# Design review: a nanobody against ribonuclease VapC

Target, ribonuclease VapC from Actinomycetota: MIYLDTSALTKLLIAEAETAALRAWLNAQHERGEHAATSTLGRIELMRAVYRYAATEYVGRARYLLDGLDMVTLSAPVLTAAETIGPPTLRSLDAIHLAAAAQLKQELTAFVTYDRRLLAGCHDVGIPAISPGS

Starting nanobody (VHH): EVQLVESGGGLVQPGGSLRLSCAASGRISRIYDFGWFRQAPGQEREFVALINWSSGRTDYSDSAKGRFTISRDNAKNTVYLQMNSLKPEDTGVYFCAAKGKWDEYFGYWGQGTQVTVSS

Predicted structure:
Amino acid sequence: MIYLDTSALTKLLIAEAETAALRAWLNAQHERGEHAATSTLGRIELMRAVYRYAATEYVGRARYLLDGLDMVTLSAPVLTAAETIGPPTLRSLDAIHLAAAAQLKQELTAFVTYDRRLLAGCHDVGIPAISPGS
Amino acid sequence: EVQLVESGGGLVQPGGSLRLSCAASGRISRIYDFGWFRQAPGQEREFVALINWSSGRTDYSDSAKGRFTISRDNAKNTVYLQMNSLKPEDTGVYFCAAKGKWDEYFGYWGQGTQVTVSS
């Protein structure tokens, strides 16, 4: 299972320098049978960014992207884990992403993010993190 | 590294039927969706139908709904388009196409097969 945070989702929606490498890497994971996931936080953050900054045509593209993902809900266990996961300097929303990904346990094979703080948080707790094309 | 070869095109009268086939070879494990597109002379290529290779989930253009059926045979690495109630407006070159899950666009294309509907 591959977890994508909002920074990764944004690059799949709006092409940036890393987007081609990200798509290639993700397609290689899909070929190996890996499913992709995000959390309801990632969904909320993506849709809010789209409504705030993007043209109307991106709303449908964002929905299509999210519909292709497994969704980790922000359950009580996830929120409880988010209280203490990672270094104490990790921001609350980053801690929620990390806790949601940790809910996947042994099924989690990679955490995809381009946020440097979240990369550091992943390393701190031993979650394998990657930023394809960086 | 994915090759697509269409067959089954031809000349048919209005109201007739044709079944198109798309034989896929190479790195099929990379592919998420297969699709059919068509192009009439002087027109842009247009979407007809798609099928998800694994689940069999389908989607159709408005012009194809109710008349065309996309299907697949995973054992034969083949995708089909059953076209019924054909109209002169369906005339064109039909292309098989494929994309990976994370590709933005269909990137693998066959050479196309001609379908002509005329009285």

The site lay mostly on two helical stretches of the target, one carrying Arg23, Asn27, His30 and Glu31, the other Tyr64 and Gly68. Beside them was a hydrophobic pocket lined by Leu4, Leu12, Leu26, Ala36, Leu65 and Leu69. The starting binder met His30 and Glu31 with CDR1 and reached the pocket with CDR3.

All structures and binding outcomes here were computed, not measured. Residues are numbered sequentially along each chain, without an antibody numbering scheme. Each design was made from the best one so far, called the reference, and compared with it.

## 1. Ser29Asn/Ile31Leu

In the binder's CDR1, Ser29 hydrogen-bonded to target Glu31, while Ile31 had no stable contact. With both mutations, binding was expected to increase over the start, and this design became the reference.

Asn29 packed against Glu31, and Leu31 grazed target His30. Binder Arg30 also gained contact with Glu31, and binder Trp102 with target Leu65. The loops may have seated more closely, though neither mutation could be credited alone.

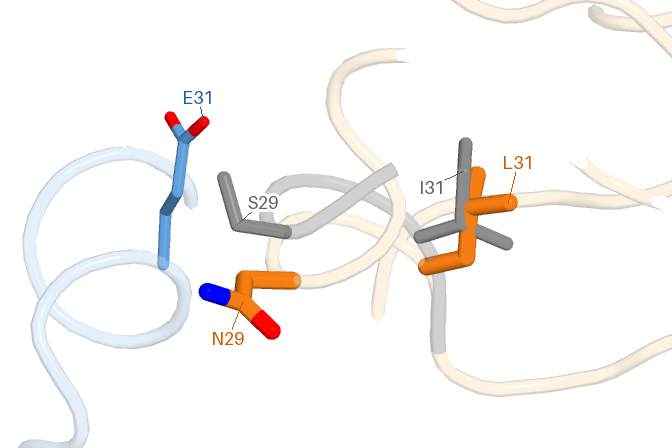
Ser29Asn/Ile31Leu beside target Glu31, with old side chains gray, new ones orange and target residues blue. These views use one predicted model apiece and draw its polar contacts as dashes; a bond that most other predictions lack is treated as absent in the text.

## 2. Lys99Arg

Binder Lys99, in CDR3, lightly touched target Tyr64. Our model estimated that arginine left binding about the same, so the reference stood.

Arg99 made the same light contact, and binder Arg57 came to rest against Tyr64. One long, positive side chain apparently substituted for another.

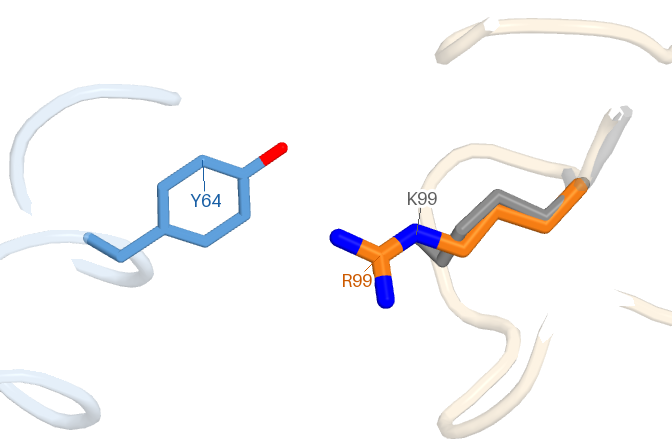
Lys99Arg near target Tyr64.

## 3. Leu31Arg/Tyr32Trp

Binder Leu31 brushed target His30, and Tyr32 packed against it. Relative to the reference, the double mutant was predicted to be a far poorer binder and was dropped.

No reliable bound structure emerged. The added charge or the larger ring could have disturbed CDR1, but their effects could not be separated.

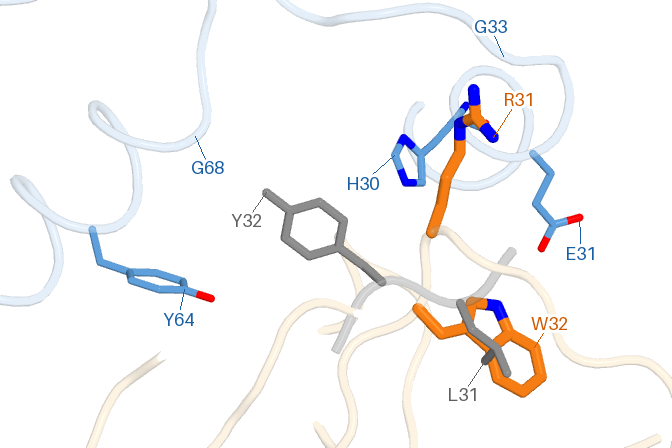
Leu31Arg/Tyr32Trp with target His30, Glu31, Tyr64 and Gly68.

## 4. Arg30Ser

Binder Arg30 lay against target Glu31. With serine there, binding was expected to decrease, and arginine was retained.

Ser30 only skimmed target His30. It probably lacked both the reach and the positive charge that suited arginine to an acidic neighbor.

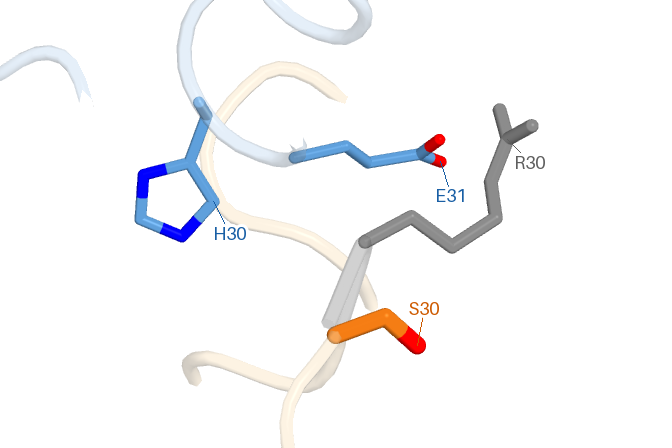
Arg30Ser beside target His30 and Glu31.

## 5. Leu31Phe/Asp103Arg

Binder Leu31 sat at the edge of target His30, and Asp103 in CDR3 hydrogen-bonded to target Asn27. Our model estimated that the pair greatly diminished binding, so neither was kept.

The binder could not be placed with confidence. Replacing a short acid with a long base may have broken the bond to Asn27, although Phe31 could also have been responsible.

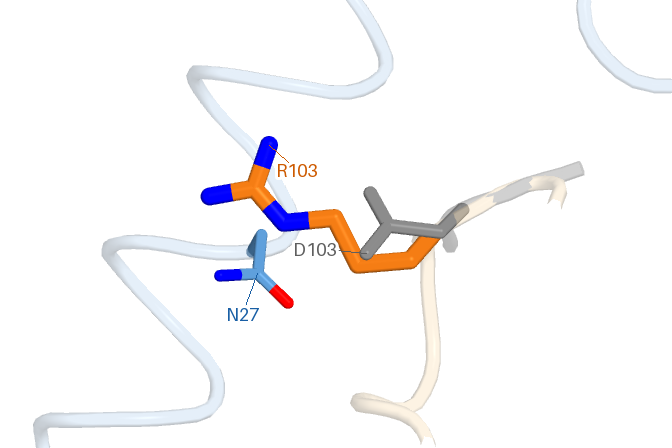
Asp103Arg beside target Asn27.

## 6. Lys99Phe

Binder Lys99 had only marginal contact with target Tyr64. Phenylalanine was predicted to make a far poorer binder than the reference, and lysine stayed.

The model found no convincing complex, a result that so light a contact did not explain. Since arginine was tolerated, the position may need a flexible, positive side chain, perhaps to support the shape of CDR3.

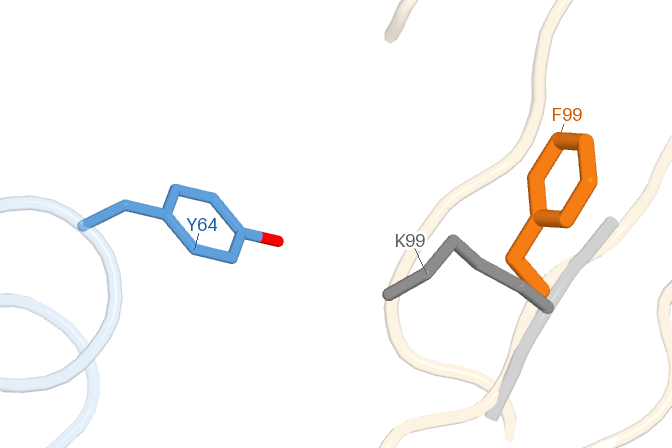
Lys99Phe laid onto the earlier design's pose, near target Tyr64.

## 7. Trp102Phe

Binder Trp102 occupied the pocket, contacting target Leu4, Leu12, Arg23, Leu26, Asn27, Ala36, Leu65 and Leu69, while its backbone hydrogen-bonded to Arg23 and Asn27. With phenylalanine, binding was expected to increase, and this design became the reference.

Phe102 kept the backbone bonds and packed against Leu12, Leu26 and Asn27. Binder Arg57 gained a salt bridge to target Asp67. Although it touched less of the pocket, the smaller, wholly nonpolar ring may have fitted with less strain.

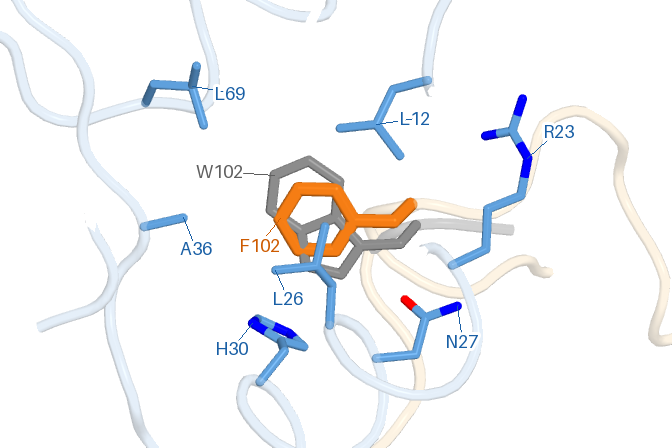
Trp102Phe among target Leu12, Arg23, Leu26, Asn27, His30, Ala36 and Leu69.

## 8. Lys99Arg

In the Phe102 reference, binder Lys99 had no persistent target contact. Our model estimated that arginine again made no real difference to binding, and it was not adopted.

Arg99 just reached target Tyr64, apparently too lightly to matter.

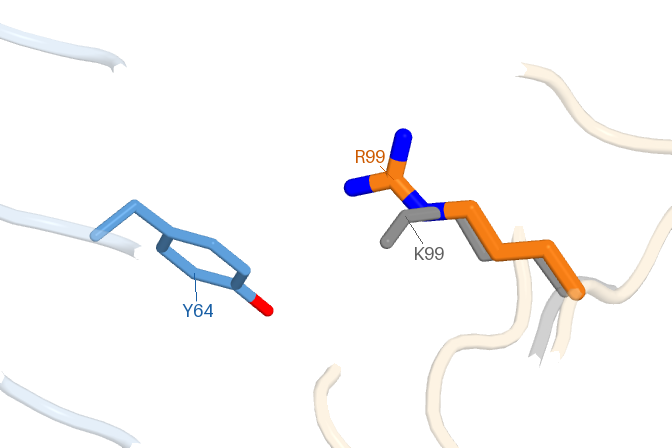
Lys99Arg with target Tyr64.

## 9. Phe102Trp/Glu104Asp

Binder Phe102 sat in the pocket, and Glu104 formed a salt bridge with target Arg23. The double mutant was predicted to be a poorer binder than the reference and was set aside.

Trp102 recovered its wider contacts, but Asp104 touched Arg23 without a salt bridge, and the bridge from binder Arg57 to target Asp67 disappeared. The result agreed with the earlier preference for phenylalanine, so the cost of the shorter acid remained uncertain.

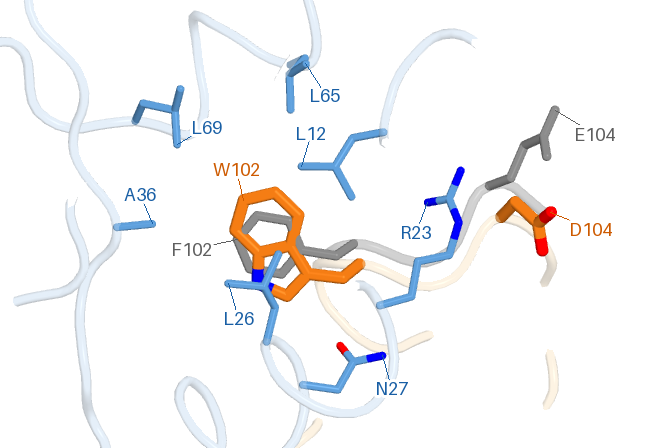
Phe102Trp/Glu104Asp with target Leu12, Arg23, Leu26, Asn27, Ala36, Leu65 and Leu69.

## 10. Asn29Ile/Tyr32Phe

Binder Asn29 now lightly touched target His30 and Glu31, and Tyr32 rested on His30. With both mutations, binding was expected to fall sharply, so the reference was unchanged.

No dependable pose was obtained. Each mutation removed a hydrogen-bonding group beside a polar part of the target, and either loss could have mattered.

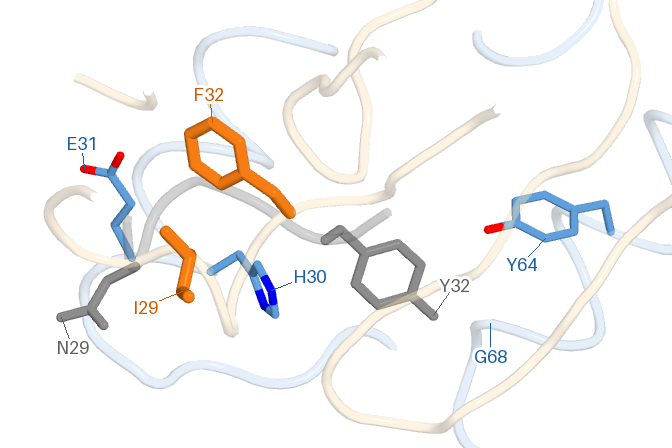
Asn29Ile/Tyr32Phe with target His30, Glu31, Tyr64 and Gly68.

## 11. Tyr32Thr/Asn52Leu

Binder Tyr32 packed against target His30, while Asn52 in CDR2 grazed target Tyr64. Our model estimated that the pair severely weakened binding, and it was discarded.

The binding mode was unresolved. Threonine was probably too short to replace the ring against His30, but Leu52 may have contributed.

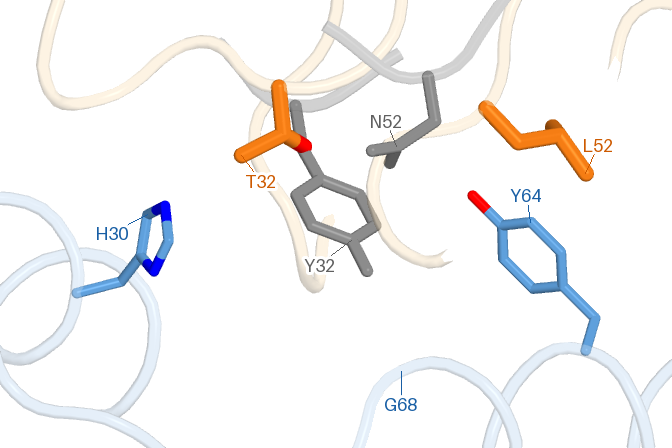
Tyr32Thr/Asn52Leu with target His30, Tyr64 and Gly68.

## 12. Asn52Tyr/Phe102Val

Binder Asn52 bordered target Tyr64, and Phe102 contacted target Leu12, Leu26 and Asn27. Together, the mutations were predicted to make a far poorer binder, and neither was carried forward.

There was no trustworthy complex to inspect. Valine may have left the pocket underfilled, or tyrosine may have crowded CDR2.

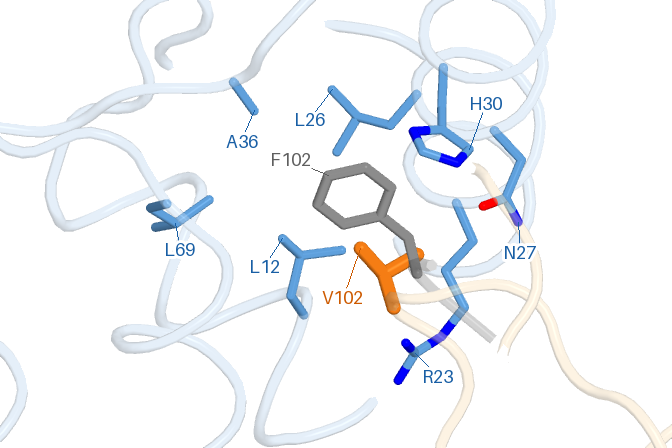
Phe102Val laid onto the earlier design's pose, among target Leu12, Arg23, Leu26, Asn27, His30, Ala36 and Leu69.

## 13. Leu50Asn

Binder Leu50, in CDR2, made glancing contact with target Tyr64. With asparagine, binding was expected to stay about level, and the reference kept leucine.

Asn50 made no lasting target contact, suggesting that the original one contributed little.

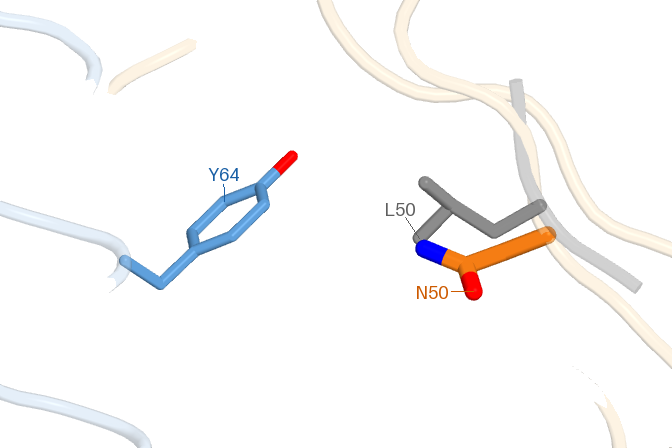
Leu50Asn near target Tyr64.

## 14. Gly100Leu

Binder Gly100, in CDR3, scarcely reached target Asn27. Our model estimated that leucine boosted binding, and this design became the reference.

Leu100 packed against Asn27. Binder Lys99 gained a hydrogen bond to target Tyr64 and Phe102 reached target Leu69, although the Arg57 salt bridge to target Asp67 was lost. Leucine probably filled unused space and may have steadied the loop, since it allows the backbone less freedom than glycine.

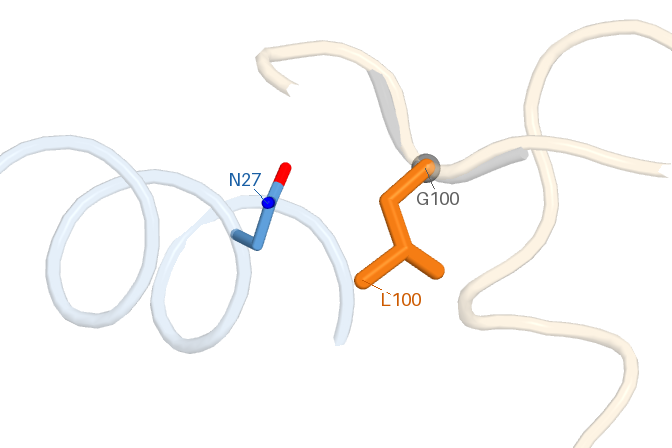
Gly100Leu beside target Asn27.

## 15. Asp33Gly/Lys101His

Binder Asp33 packed against target Tyr64 and hydrogen-bonded to it. Binder Lys101 lay against target His30 and Gly68, bonding to the Gly68 backbone and, through its own backbone, to Asn27. The double mutant was predicted to be a far poorer binder than the reference and was not kept.

Its placement on the target was uncertain. Glycine removed a side chain facing Tyr64, and histidine lacked lysine's reach, so either could have loosened the interface.

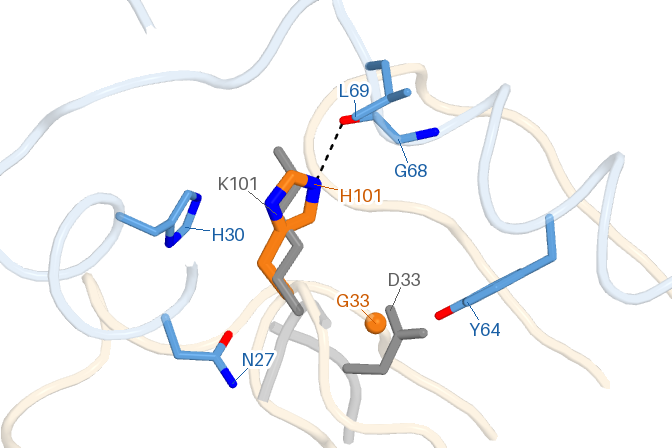
Asp33Gly/Lys101His with target Asn27, His30, Tyr64, Gly68 and Leu69.

## 16. Phe102Asp

Binder Phe102 now packed against target Leu12, Leu26, Asn27, Leu65 and Leu69. With aspartate, binding was expected to decrease steeply, and phenylalanine remained.

No credible pose was found. A small, charged side chain would lose the ring's packing and be costly to bury among leucines, which likely explained the result.

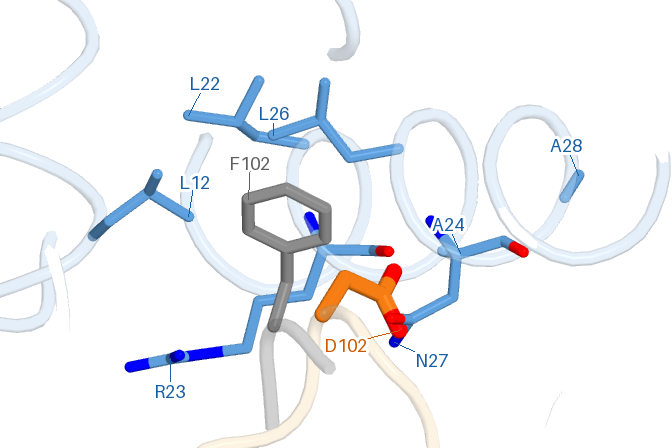
Phe102Asp laid onto the earlier design's pose, with target Leu12, Arg23, Leu26, Asn27 and their neighbors.

## 17. Tyr32Glu

Binder Tyr32 still rested against target His30. Our model estimated that glutamate greatly diminished binding, so tyrosine stayed.

Glu32 hardly touched His30. In CDR3, Lys99 lost its bond to target Tyr64, Lys101 its packing against Gly68, and Phe102 its contact with Leu65. Binder Arg57 gained contact with target Tyr64 and a salt bridge to Asp67, evidently without compensating. This single mutation suggested that tyrosine both covered His30 and helped position CDR3.

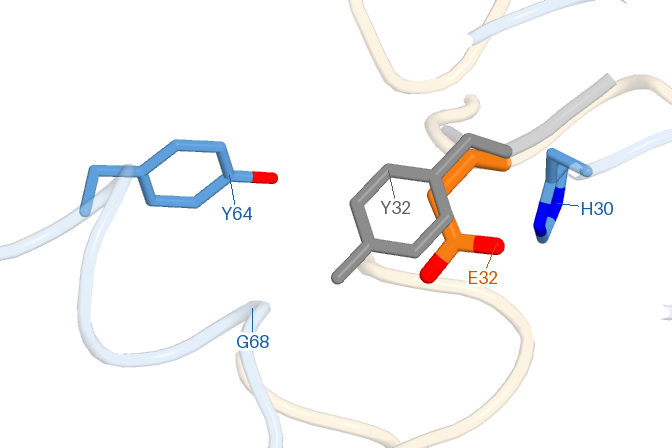
Tyr32Glu with target His30, Tyr64 and Gly68.

## 18. Tyr32Arg/Lys101Tyr

Binder Tyr32 and Lys101 both contacted target His30, with Lys101 also engaging Asn27 and Gly68. Relative to the reference, the pair was predicted to make a far poorer binder and was dropped.

Tyr101 reproduced lysine's contacts, while Arg32 turned to target Tyr64, packing against it and bonding to its backbone. Binder Arg30 gained a salt bridge to target Glu31, but Phe102 lost target Leu12, Leu65 and Leu69. The new polar contacts apparently could not offset poorer seating in the pocket, whichever mutation caused it.

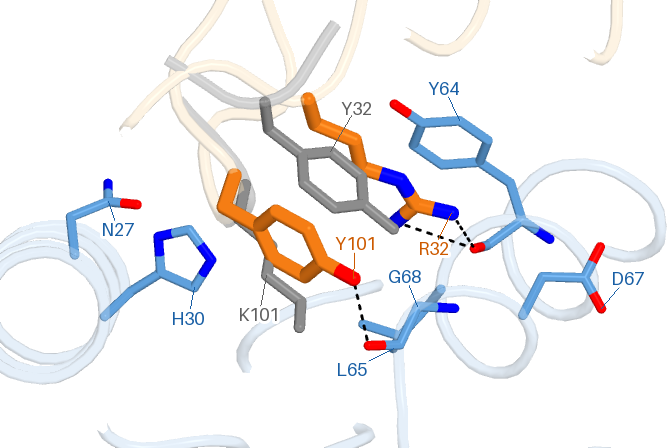
Tyr32Arg/Lys101Tyr with target Asn27, His30, Tyr64, Leu65, Asp67 and Gly68.

## The final design

The best design overall was design 14, carrying Ser29Asn/Ile31Leu/Gly100Leu/Trp102Phe. It was predicted to bind far better than the start, and its interface was modelled with confidence.

Final sequence: EVQLVESGGGLVQPGGSLRLSCAASGRINRLYDFGWFRQAPGQEREFVALINWSSGRTDYSDSAKGRFTISRDNAKNTVYLQMNSLKPEDTGVYFCAAKLKFDEYFGYWGQGTQVTVSS

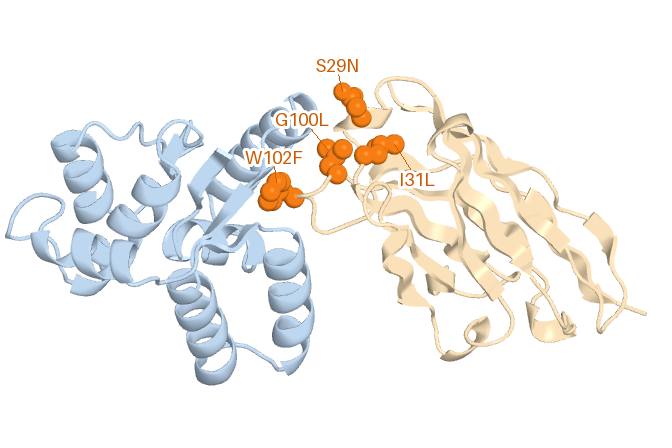
The final complex, with the target pale blue, the binder pale orange and the side chains that differ from the start as orange spheres.

## What this target wants from a binder

The predictions favored a compact aromatic ring at binder position 102, seated among target Leu12, Leu26, Leu65 and Leu69, with its backbone bonded to Arg23 and Asn27. Phenylalanine was preferred to tryptophan despite touching less of the pocket. Around it, target Asn27 was held by packing from binder Leu100 and by hydrogen bonds from Asp103 and the Lys101 backbone.

The rim of the pocket called for polar and aromatic partners. In the favored design, binder Tyr32 and Lys101 covered target His30, while Arg27, Asn29 and Arg30 engaged target Glu31. Binder Asp33 and Lys99 bonded to target Tyr64, and Glu104 formed salt bridges with target Arg23 and Arg61. Some of these residues were changed only in pairs, and Arg27 not at all, so their individual importance remained open.

The predictions argued against an acid at binder position 102, phenylalanine at 99 and serine at 30. Every design that replaced Tyr32 also fared far worse, though only glutamate was tested alone. Arginine at 99 and asparagine at 50 were tolerated without benefit, and new polar contacts at the rim did not rescue designs in which Phe102 sat less well in the pocket.